The target is adenylate kinase from Pseudomonadota, possibly a single domain of it.

Target sequence: MDLTRTLVIGNSGSGKSWLAERIAVHSGAAYVDLDLIHWLPGGYDVARERSEAIRLVQLAAEADRWVIEGIYGWLVNEVLADASALFWLCLDESECVANIRRRGVRRNGSLEAFDALQEWTTTYRSRTGSSSYVAHRTIFDRFSGDKKILLSRDAVTEFVGQLPL

Starting minibinder: MKRFRVLSAKVEPLKRGIRIIFPLRDIETNKKYYLYIYLEKNGKIFIILYDENGRILDIAVYKLQ

Co-folded model of the target and the binder:
Amino acid sequence: MDLTRTLVIGNSGSGKSWLAERIAVHSGAAYVDLDLIHWLPGGYDVARERSEAIRLVQLAAEADRWVIEGIYGWLVNEVLADASALFWLCLDESECVANIRRRGVRRNGSLEAFDALQEWTTTYRSRTGSSSYVAHRTIFDRFSGDKKILLSRDAVTEFVGQLPL
Amino acid sequence: MKRFRVLSAKVEPLKRGIRIIFPLRDIETNKKYYLYIYLEKNGKIFIILYDENGRILDIAVYKLQ
């Protein structure tokens, strides 16, 4: 599997950052968290202007080696043709919520935002838009390069354990 | 009192404008960072800060008047 330019997609709490960081170390690649691109600084409750976010992900993808991870299918689509590999972390929503609870309140986060995130996470298969199950499945089905669905936390851990050092 | 030392500058033409890369050294920790500045023909300025391992740490976007 060619991990030179890797996309990692999936729901909140699915372990995208954990996997992406380990692939980036393994491949000597730049690591890009799409939350940093999607949100303006200051608590990520105000979205960046869409054309700016698109340009930023395109600029990040100009690196020779990269791992880009996120939930935002519309940003993933901007660099999908440049990717060599795609991982879809498609865990059960209950497992995603359990992972979020285990991590606790994120930096500068409120208890209200934390509860809202857990609630939103449960809607992955029923919600619409580019951060949904359907959107991620469409991206996965359309991608013609090396790709893998990971269905559980154990599957993600096992995959990382198989990476050569 | 300075926190960062600018080590050099690399200026490259691109199709949409120019890219300037500043390698920086944090004087307190001795770690390196890379500041990428994109000056695009449409007046947009994109600034991306990378750590020594290639992780994006911060982003700023401006538009010239």
């Amino acid at each position: 599997m060619d991990l030179t330019r890797t996309l990692v997609i999936g729901n909140s709490g699915s372990g995208k950052s954990w996997l992406a960081e380990r692939i980036a170390v393994h491949s000597g690649a730049a690591y890009v968290d799409l939350d940093l691109i999607h949100w303006l600084p200051g608590g990520y409750d105000v979205a960046r202007e869409r054309s700016e976010a698109i340009r930023l992900v395109q600029l990040a993808a100009e690196a020779d080696r990269w791992v880009i991870e996120g939930i935002y299918g519309w940003l993933v689509n901007e660099v999908l043709a440049d990717a060599s590999a795609l991982f879809w972390l498609c865990l059960d929503e209950s497992e995603c919520v359990a992972n979020i609870r285990r991590r606790g309140v994120r930096r500068n986060g409120s208890l209200e935002a934390f509860d809202a995130l857990q609630e939103w996470t449960t809607t992955y298969r029923s919600r619409t838009g580019s951060s949904s199950y359907v959107a991620h499945r469409t991206i996965f089905d359309r991608f013609s390069g090396d790709k893998k669905i990971l269905l559980s936390r154990d599957a993600v851990t096992e995959f990382v354990g198989q990476l050569p050092l | 009192m300075k926190r960062f030392r600018v080590l050099s500058a690399k200026v490259e033409p691109l199709k949409r404008g120019i890219r300037i890369i500043f390698p920086l050294r944090d004087i307190e920790t001795n770690k390196k960072y890379y500041l990428y500045i994109y000056l695009e023909k449409n007046g947009k300025i994109f600034i991306i800060l990378y750590d020594e391992n290639g992780r994006i740490l911060d982003i700023a976007v401006y538009k010239l008047q």

Plausible as they may seem, all the structures and binding effects here were computed, and none was measured.

## Candidate 1

The first candidate carried three binder mutations, K44E, I48V and R55E, and predicted affinity fell sharply. No reliable bound arrangement emerged. In the starting binder, Lys44 and Arg55 formed salt bridges with the target's Glu52 and Glu21, while Ile48 lay against its Leu56. Reversing both charges probably replaced attraction with repulsion, and valine offered less hydrophobic surface.

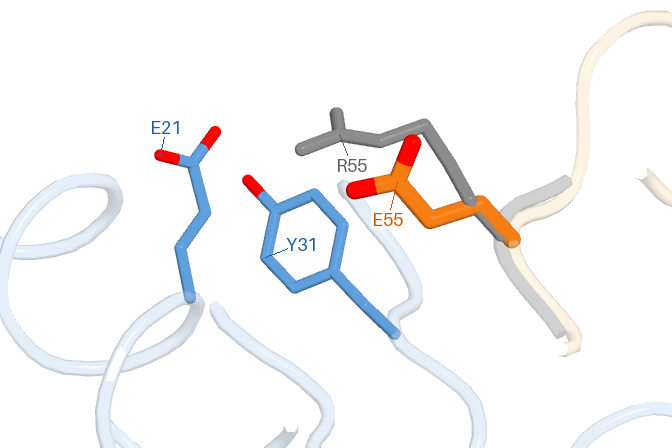
R55E overlaid on the earlier pose near Glu21 and Tyr31, with the old side chain gray, the new one orange and target residues blue. Each close-up shows one of several predicted models, with close polar atoms joined by dashes; a bond that most other predictions lack is treated as absent in the text.

## Candidate 2

With R16L, E40M and F46W, the modelled interaction got much weaker, and its geometry became uncertain. All three original side chains had touched the target's Arg55, Glu40 through a salt bridge that methionine cannot make. Phe46 had also covered the target's Leu56 and Leu59, where tryptophan may have been too bulky.

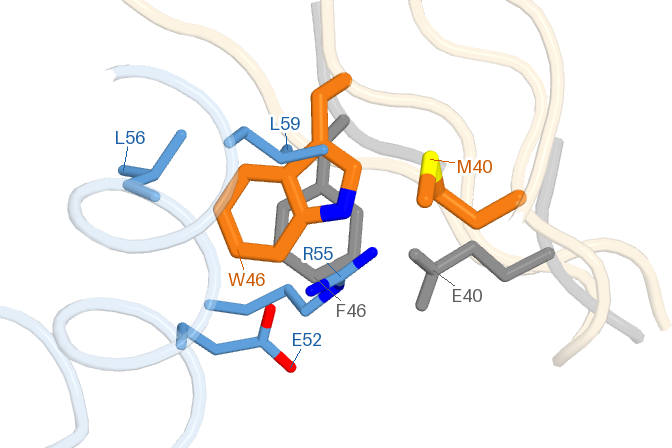
F46W and E40M with target Glu52, Arg55, Leu56 and Leu59.

## Candidate 3

E40S with K44L was expected to hurt badly. The binder had no convincing placement, perhaps because neutral side chains could not replace its salt bridges to Arg55 and Glu52 on the target helix.

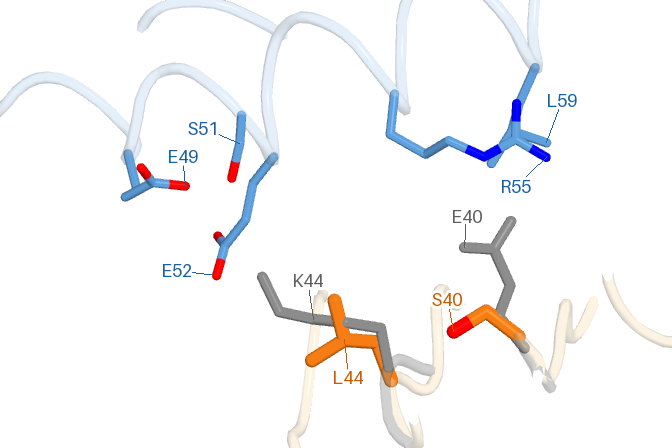
K44L and E40S overlaid on the earlier pose near target Glu52 and Arg55.

## Candidate 4

Next came R55K and I59T, and predicted affinity rose. Lysine preserved the salt bridge to the target's Glu21 and the contact with its Tyr31. On binder strand 6, Ile59 had touched the target's Leu36, Ile37 and Leu56. Threonine kept Leu56 and hydrogen-bonded to Arg48 and the backbone of Leu36, suggesting that this site rewarded a small polar group. Nearby binder residues also gained contacts. Both mutations entered the current lead.

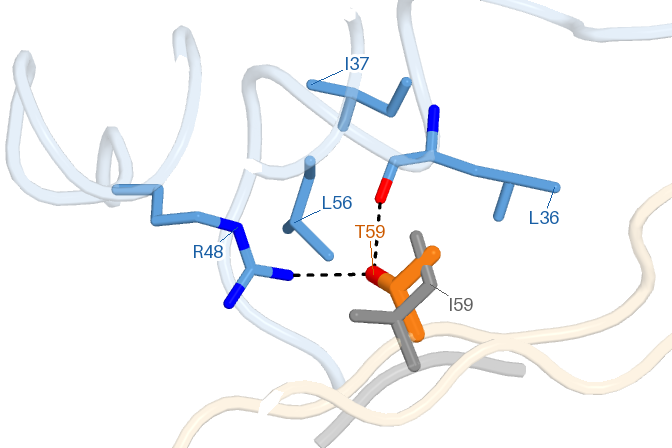
I59T with target Leu36, Ile37, Arg48 and Leu56.

## Candidate 5

Under E40Q and F46N, the modelled interface deteriorated severely, leaving no dependable pose. Glutamine resembles glutamate but lacks the charge that paired with the target's Arg55. Asparagine, small and polar, was probably poor cover for the target leucines beneath the binder's Phe46.

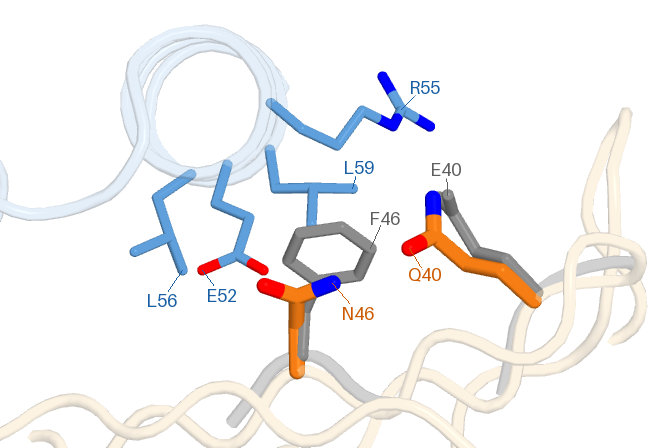
F46N and E40Q overlaid on the earlier pose near target Glu52, Arg55, Leu56 and Leu59.

## Candidate 6

R16K, E40P and K44Y together lowered predicted affinity drastically. Where the binder would sit was unclear. The partners for the target's Arg55 and Glu52 were gone again, and proline, lacking a backbone amide hydrogen, may have disrupted binder strand 4.

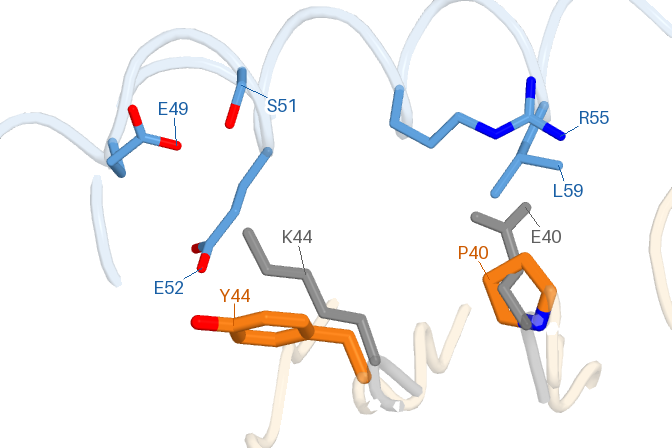
K44Y and E40P overlaid on the earlier pose near target Glu52 and Arg55.

## Candidate 7

D58N and A60P made the modelled interaction far weaker. The original residues, on binder strand 6, had only grazed the target, so their contacts explained little. Proline may have distorted the strand: the binder's Val61 lost contact with the target's Arg48, although Thr59 gained a backbone hydrogen bond to it.

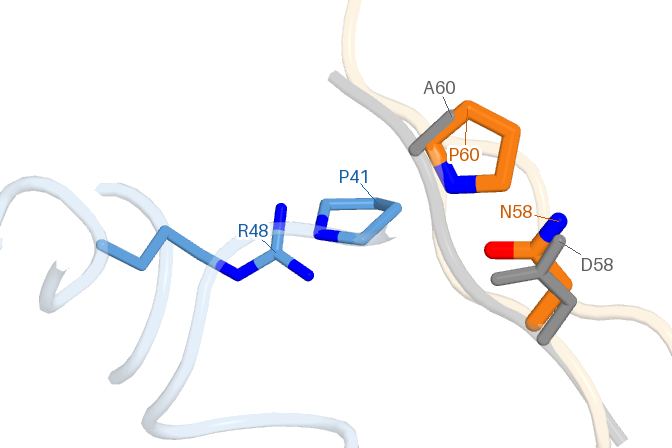
D58N and A60P with target Pro41 and Arg48.

## Candidate 8

The pairing of I48F and T59L was expected to hurt. Phenylalanine kept the target's Leu56 but traded its Ala60 for Leu59. The binder's new leucine restored hydrophobic contact with the target's Leu36 and Ile37 while giving up threonine's hydrogen bonds. That fitted a preference for polarity here, though the larger ring could also have contributed.

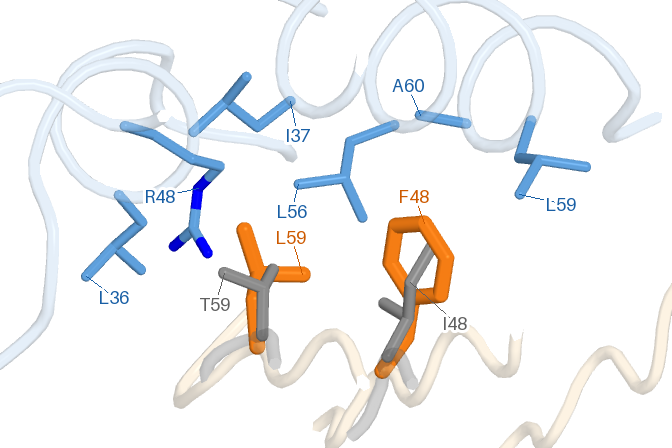
T59L and I48F with target Leu36, Ile37, Arg48, Leu56, Leu59 and Ala60.

## Candidate 9

Predicted affinity fell steeply with Y38H and A60V. Histidine still touched the target's Leu59, and valine, like alanine, only brushed its Arg48. The binder's Ile48 lost the target's Ala60, while its Arg19 gained a salt bridge to Glu62. These modest shifts did not explain so large a drop.

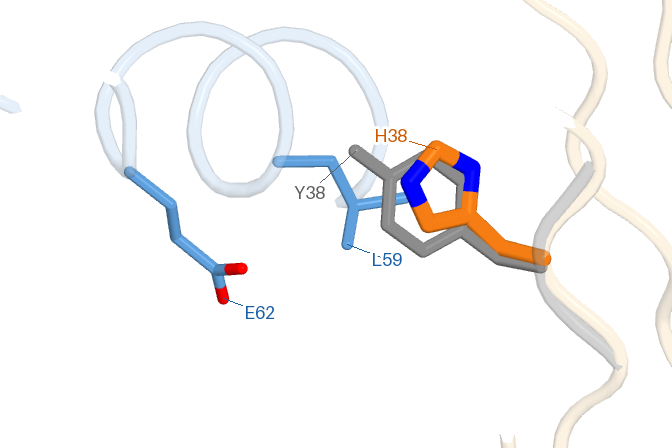
Y38H with target Leu59 and Glu62.

## Candidate 10

F46Y and V61T left the modelled interaction about as strong as before. Tyrosine retained phenylalanine's contacts, and threonine added hydrogen bonds to the target's Arg48 and Glu52. Small losses of packing at the binder's Glu40 and Ile48 may have offset them. Candidate 4 remained the current lead.

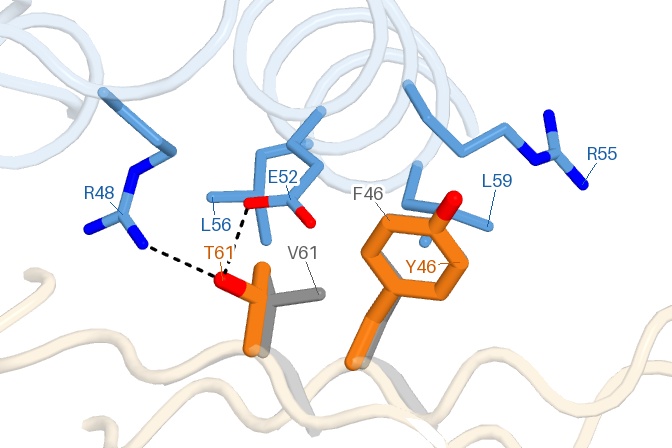
F46Y and V61T with target Arg48, Glu52, Arg55, Leu56 and Leu59.

## Candidate 11

With Y38E and E40P, the modelled interface deteriorated greatly, and no trustworthy complex formed. A charge replaced the ring that had rested against the target's Leu59, and proline removed the partner for its Arg55. An acid two positions along the strand apparently could not rescue the design.

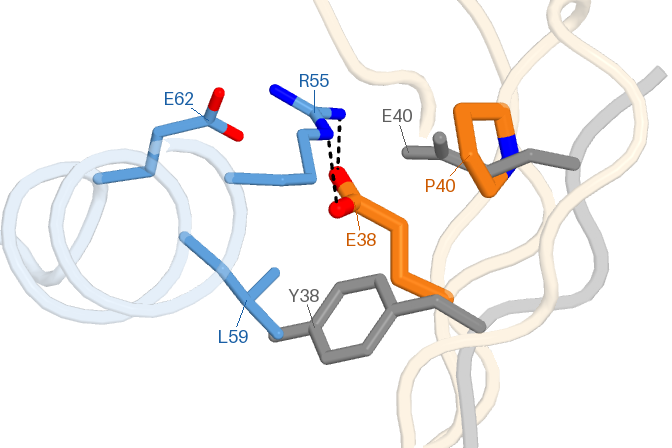
Y38E and E40P with target Arg55, Leu59 and Glu62.

## Candidate 12

F46Y returned alongside I56M, and the modelled interaction got stronger. Tyrosine again matched phenylalanine's contacts. In the binder loop, methionine kept isoleucine's backbone hydrogen bond to the target's Tyr31 and its contacts with Val32 and Leu36, then reached Ile37 too. That longer, flexible chain was a plausible source of the gain, though it was not tested alone. The binder's Lys44 also settled against the target's Glu52. This became the current lead.

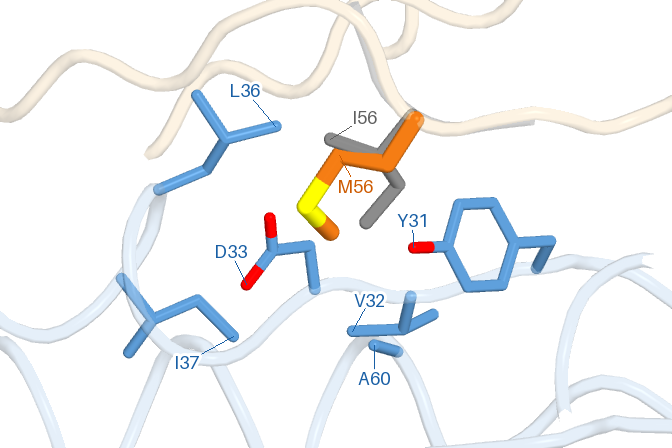
I56M with target Tyr31, Val32, Asp33, Leu36, Ile37 and Ala60.

## Candidate 13

E40L and Y50M were expected to do considerable harm. Leucine still touched the target's Arg55 but could not form a salt bridge. Methionine made firmer contact with the target's Ala30 than tyrosine had, so the missing charge seemed the likelier cause.

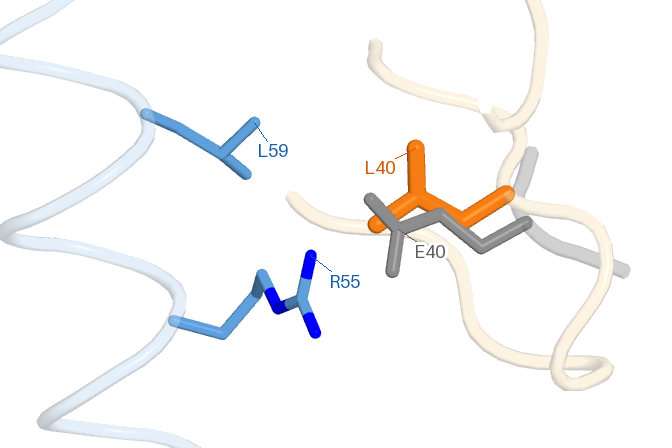
E40L with target Arg55 and Leu59.

## Candidate 14

Predicted affinity held roughly steady through R16K, K44M and I47E. Lys16 stayed near the target's like-charged Arg55, and binder position 47 remained peripheral. Methionine touched the target's Glu52 without a salt bridge, suggesting that this bridge was dispensable and pointing toward Glu40 in candidates 3 and 6. The current lead was unchanged.

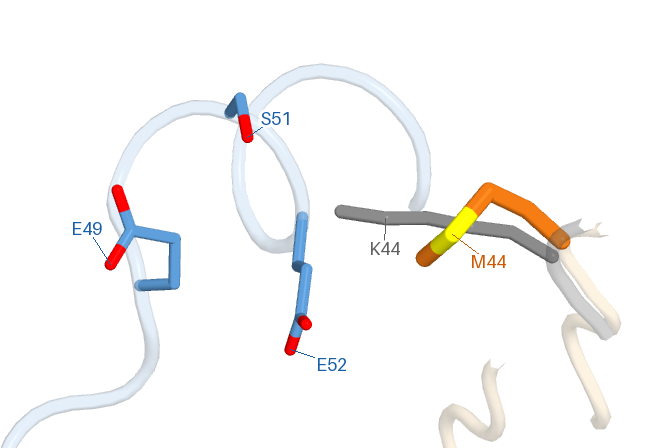
K44M with target Glu49, Ser51 and Glu52.

## Candidate 15

The combination of R16Y, Y46K and L57D made the modelled interaction much weaker. Tyr16 found the target's Leu59 and Glu62, and Asp57 stayed marginal. Lys46, however, put a positive charge beside the target's Arg55 and leucines, probably a poor substitute for a ring. The binder's Lys44 and Ile48 also lost hold of the target's Glu52 and Leu56, respectively.

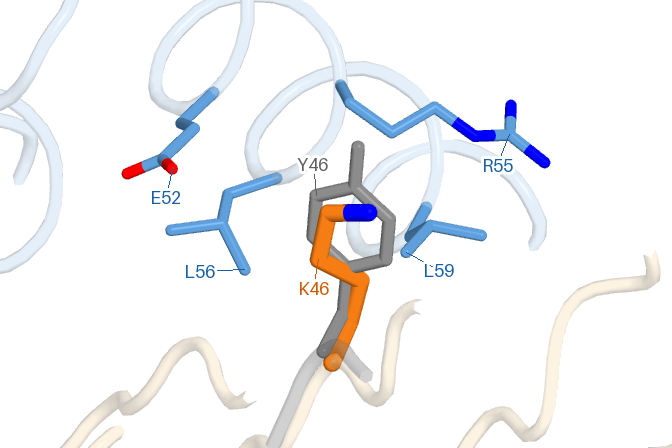
Y46K with target Glu52, Arg55, Leu56 and Leu59.

## Candidate 16

After E40Y and K55I, predicted affinity fell a long way. Tyrosine offered the target's Arg55 a hydrogen bond in place of a salt bridge. Isoleucine kept contact with its Tyr31 but could not pair with Glu21. Losing charge complementarity at both sites likely mattered.

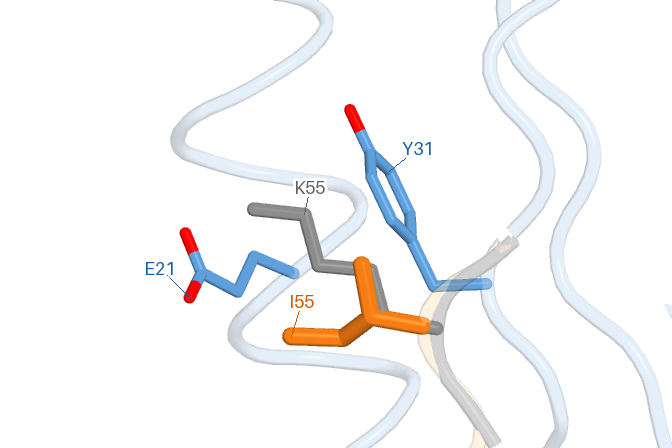
K55I with target Glu21 and Tyr31.

## Candidate 17

With V11T, D26E and Y50W, the modelled interface improved. Binder positions 11 and 26 made no lasting target contact before or after. On strand 5, Tyr50 had only skimmed the target's Ala30 and Ala60, whereas tryptophan lay against both and against Val32. Its broad ring probably suited this shallow hydrophobic patch, although indirect effects of the other mutations remained possible. All three joined the current lead.

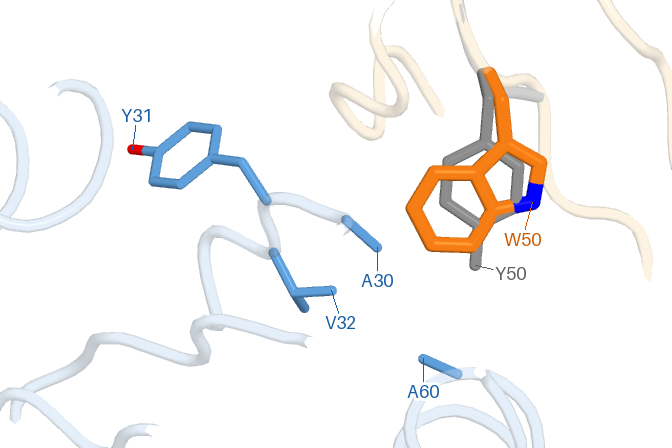
Y50W with target Ala30, Tyr31, Val32 and Ala60.

## Candidate 18

D58A and V61A were expected to make little difference. Binder position 58 remained at the fringe. Ala61 kept the target's Glu52 but no longer reached Arg48 or Leu56, and the binder's Lys44 lost its salt bridge. Those contacts seemed expendable, but the current lead stayed.

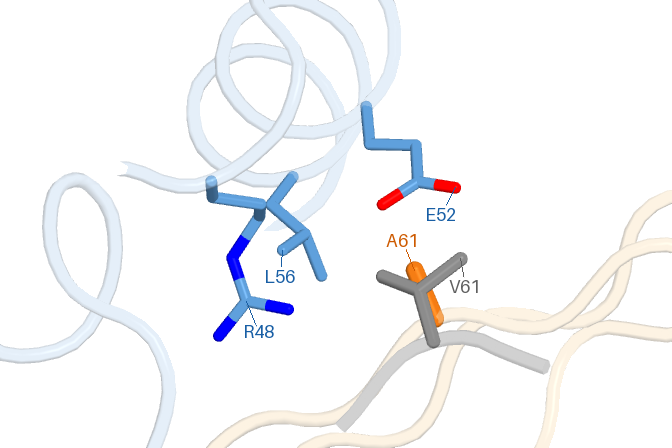
V61A with target Arg48, Glu52 and Leu56.

## Candidate 19

P23T, K32L and V61A left predicted affinity essentially level. The first two sat away from the interface. Ala61 shed the same contacts as before and Lys44 again let go, while the binder's Ile48 regained the target's Ala60. These mutations were not kept.

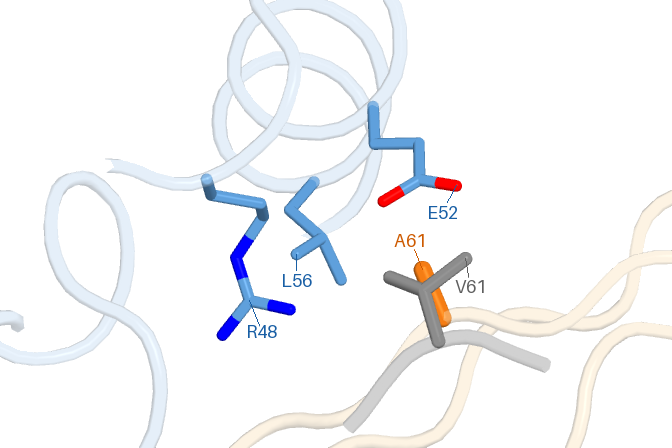
V61A beside target Arg48, Glu52 and Leu56.

## What the target wants

Candidate 17 was the best overall, with a confidently modelled interface and predicted binding far stronger than at the start. It carried V11T, D26E, F46Y, Y50W, R55K, I56M and I59T.

Final sequence: MKRFRVLSAKTEPLKRGIRIIFPLREIETNKKYYLYIYLEKNGKIYIILWDENGKMLDTAVYKLQ

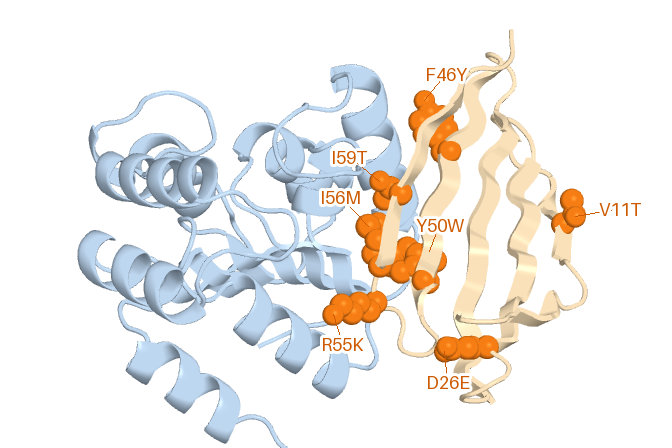
The final complex, with the target pale blue, the binder pale orange and side chains that differ from the start as orange spheres.

The predictions favored hydrophobic cover bordered by matched charges. Binder position 46 suited phenylalanine or tyrosine over the target's Leu56 and Leu59, flanked by Tyr38 and Ile48. Tryptophan at 50 and methionine at 56 extended that cover to the target's Ala30, Val32, Leu36, Ile37 and Ala60, while the backbone at binder positions 54 and 56 hydrogen-bonded to the target's Tyr31.

Among polar residues, the predictions favored glutamate at 40 facing the target's Arg55, a positive side chain at 55 facing its Glu21, and threonine at 59 for Arg48 and the Leu36 backbone. Every candidate that replaced Glu40 fared far worse in the models, though always with other mutations present. Binder positions 44 and 61 looked more forgiving. The changes to avoid, on these predictions, were removing the charge at 40 or 55, putting a nonaromatic polar or charged residue at 46, and introducing proline into the contacting strands.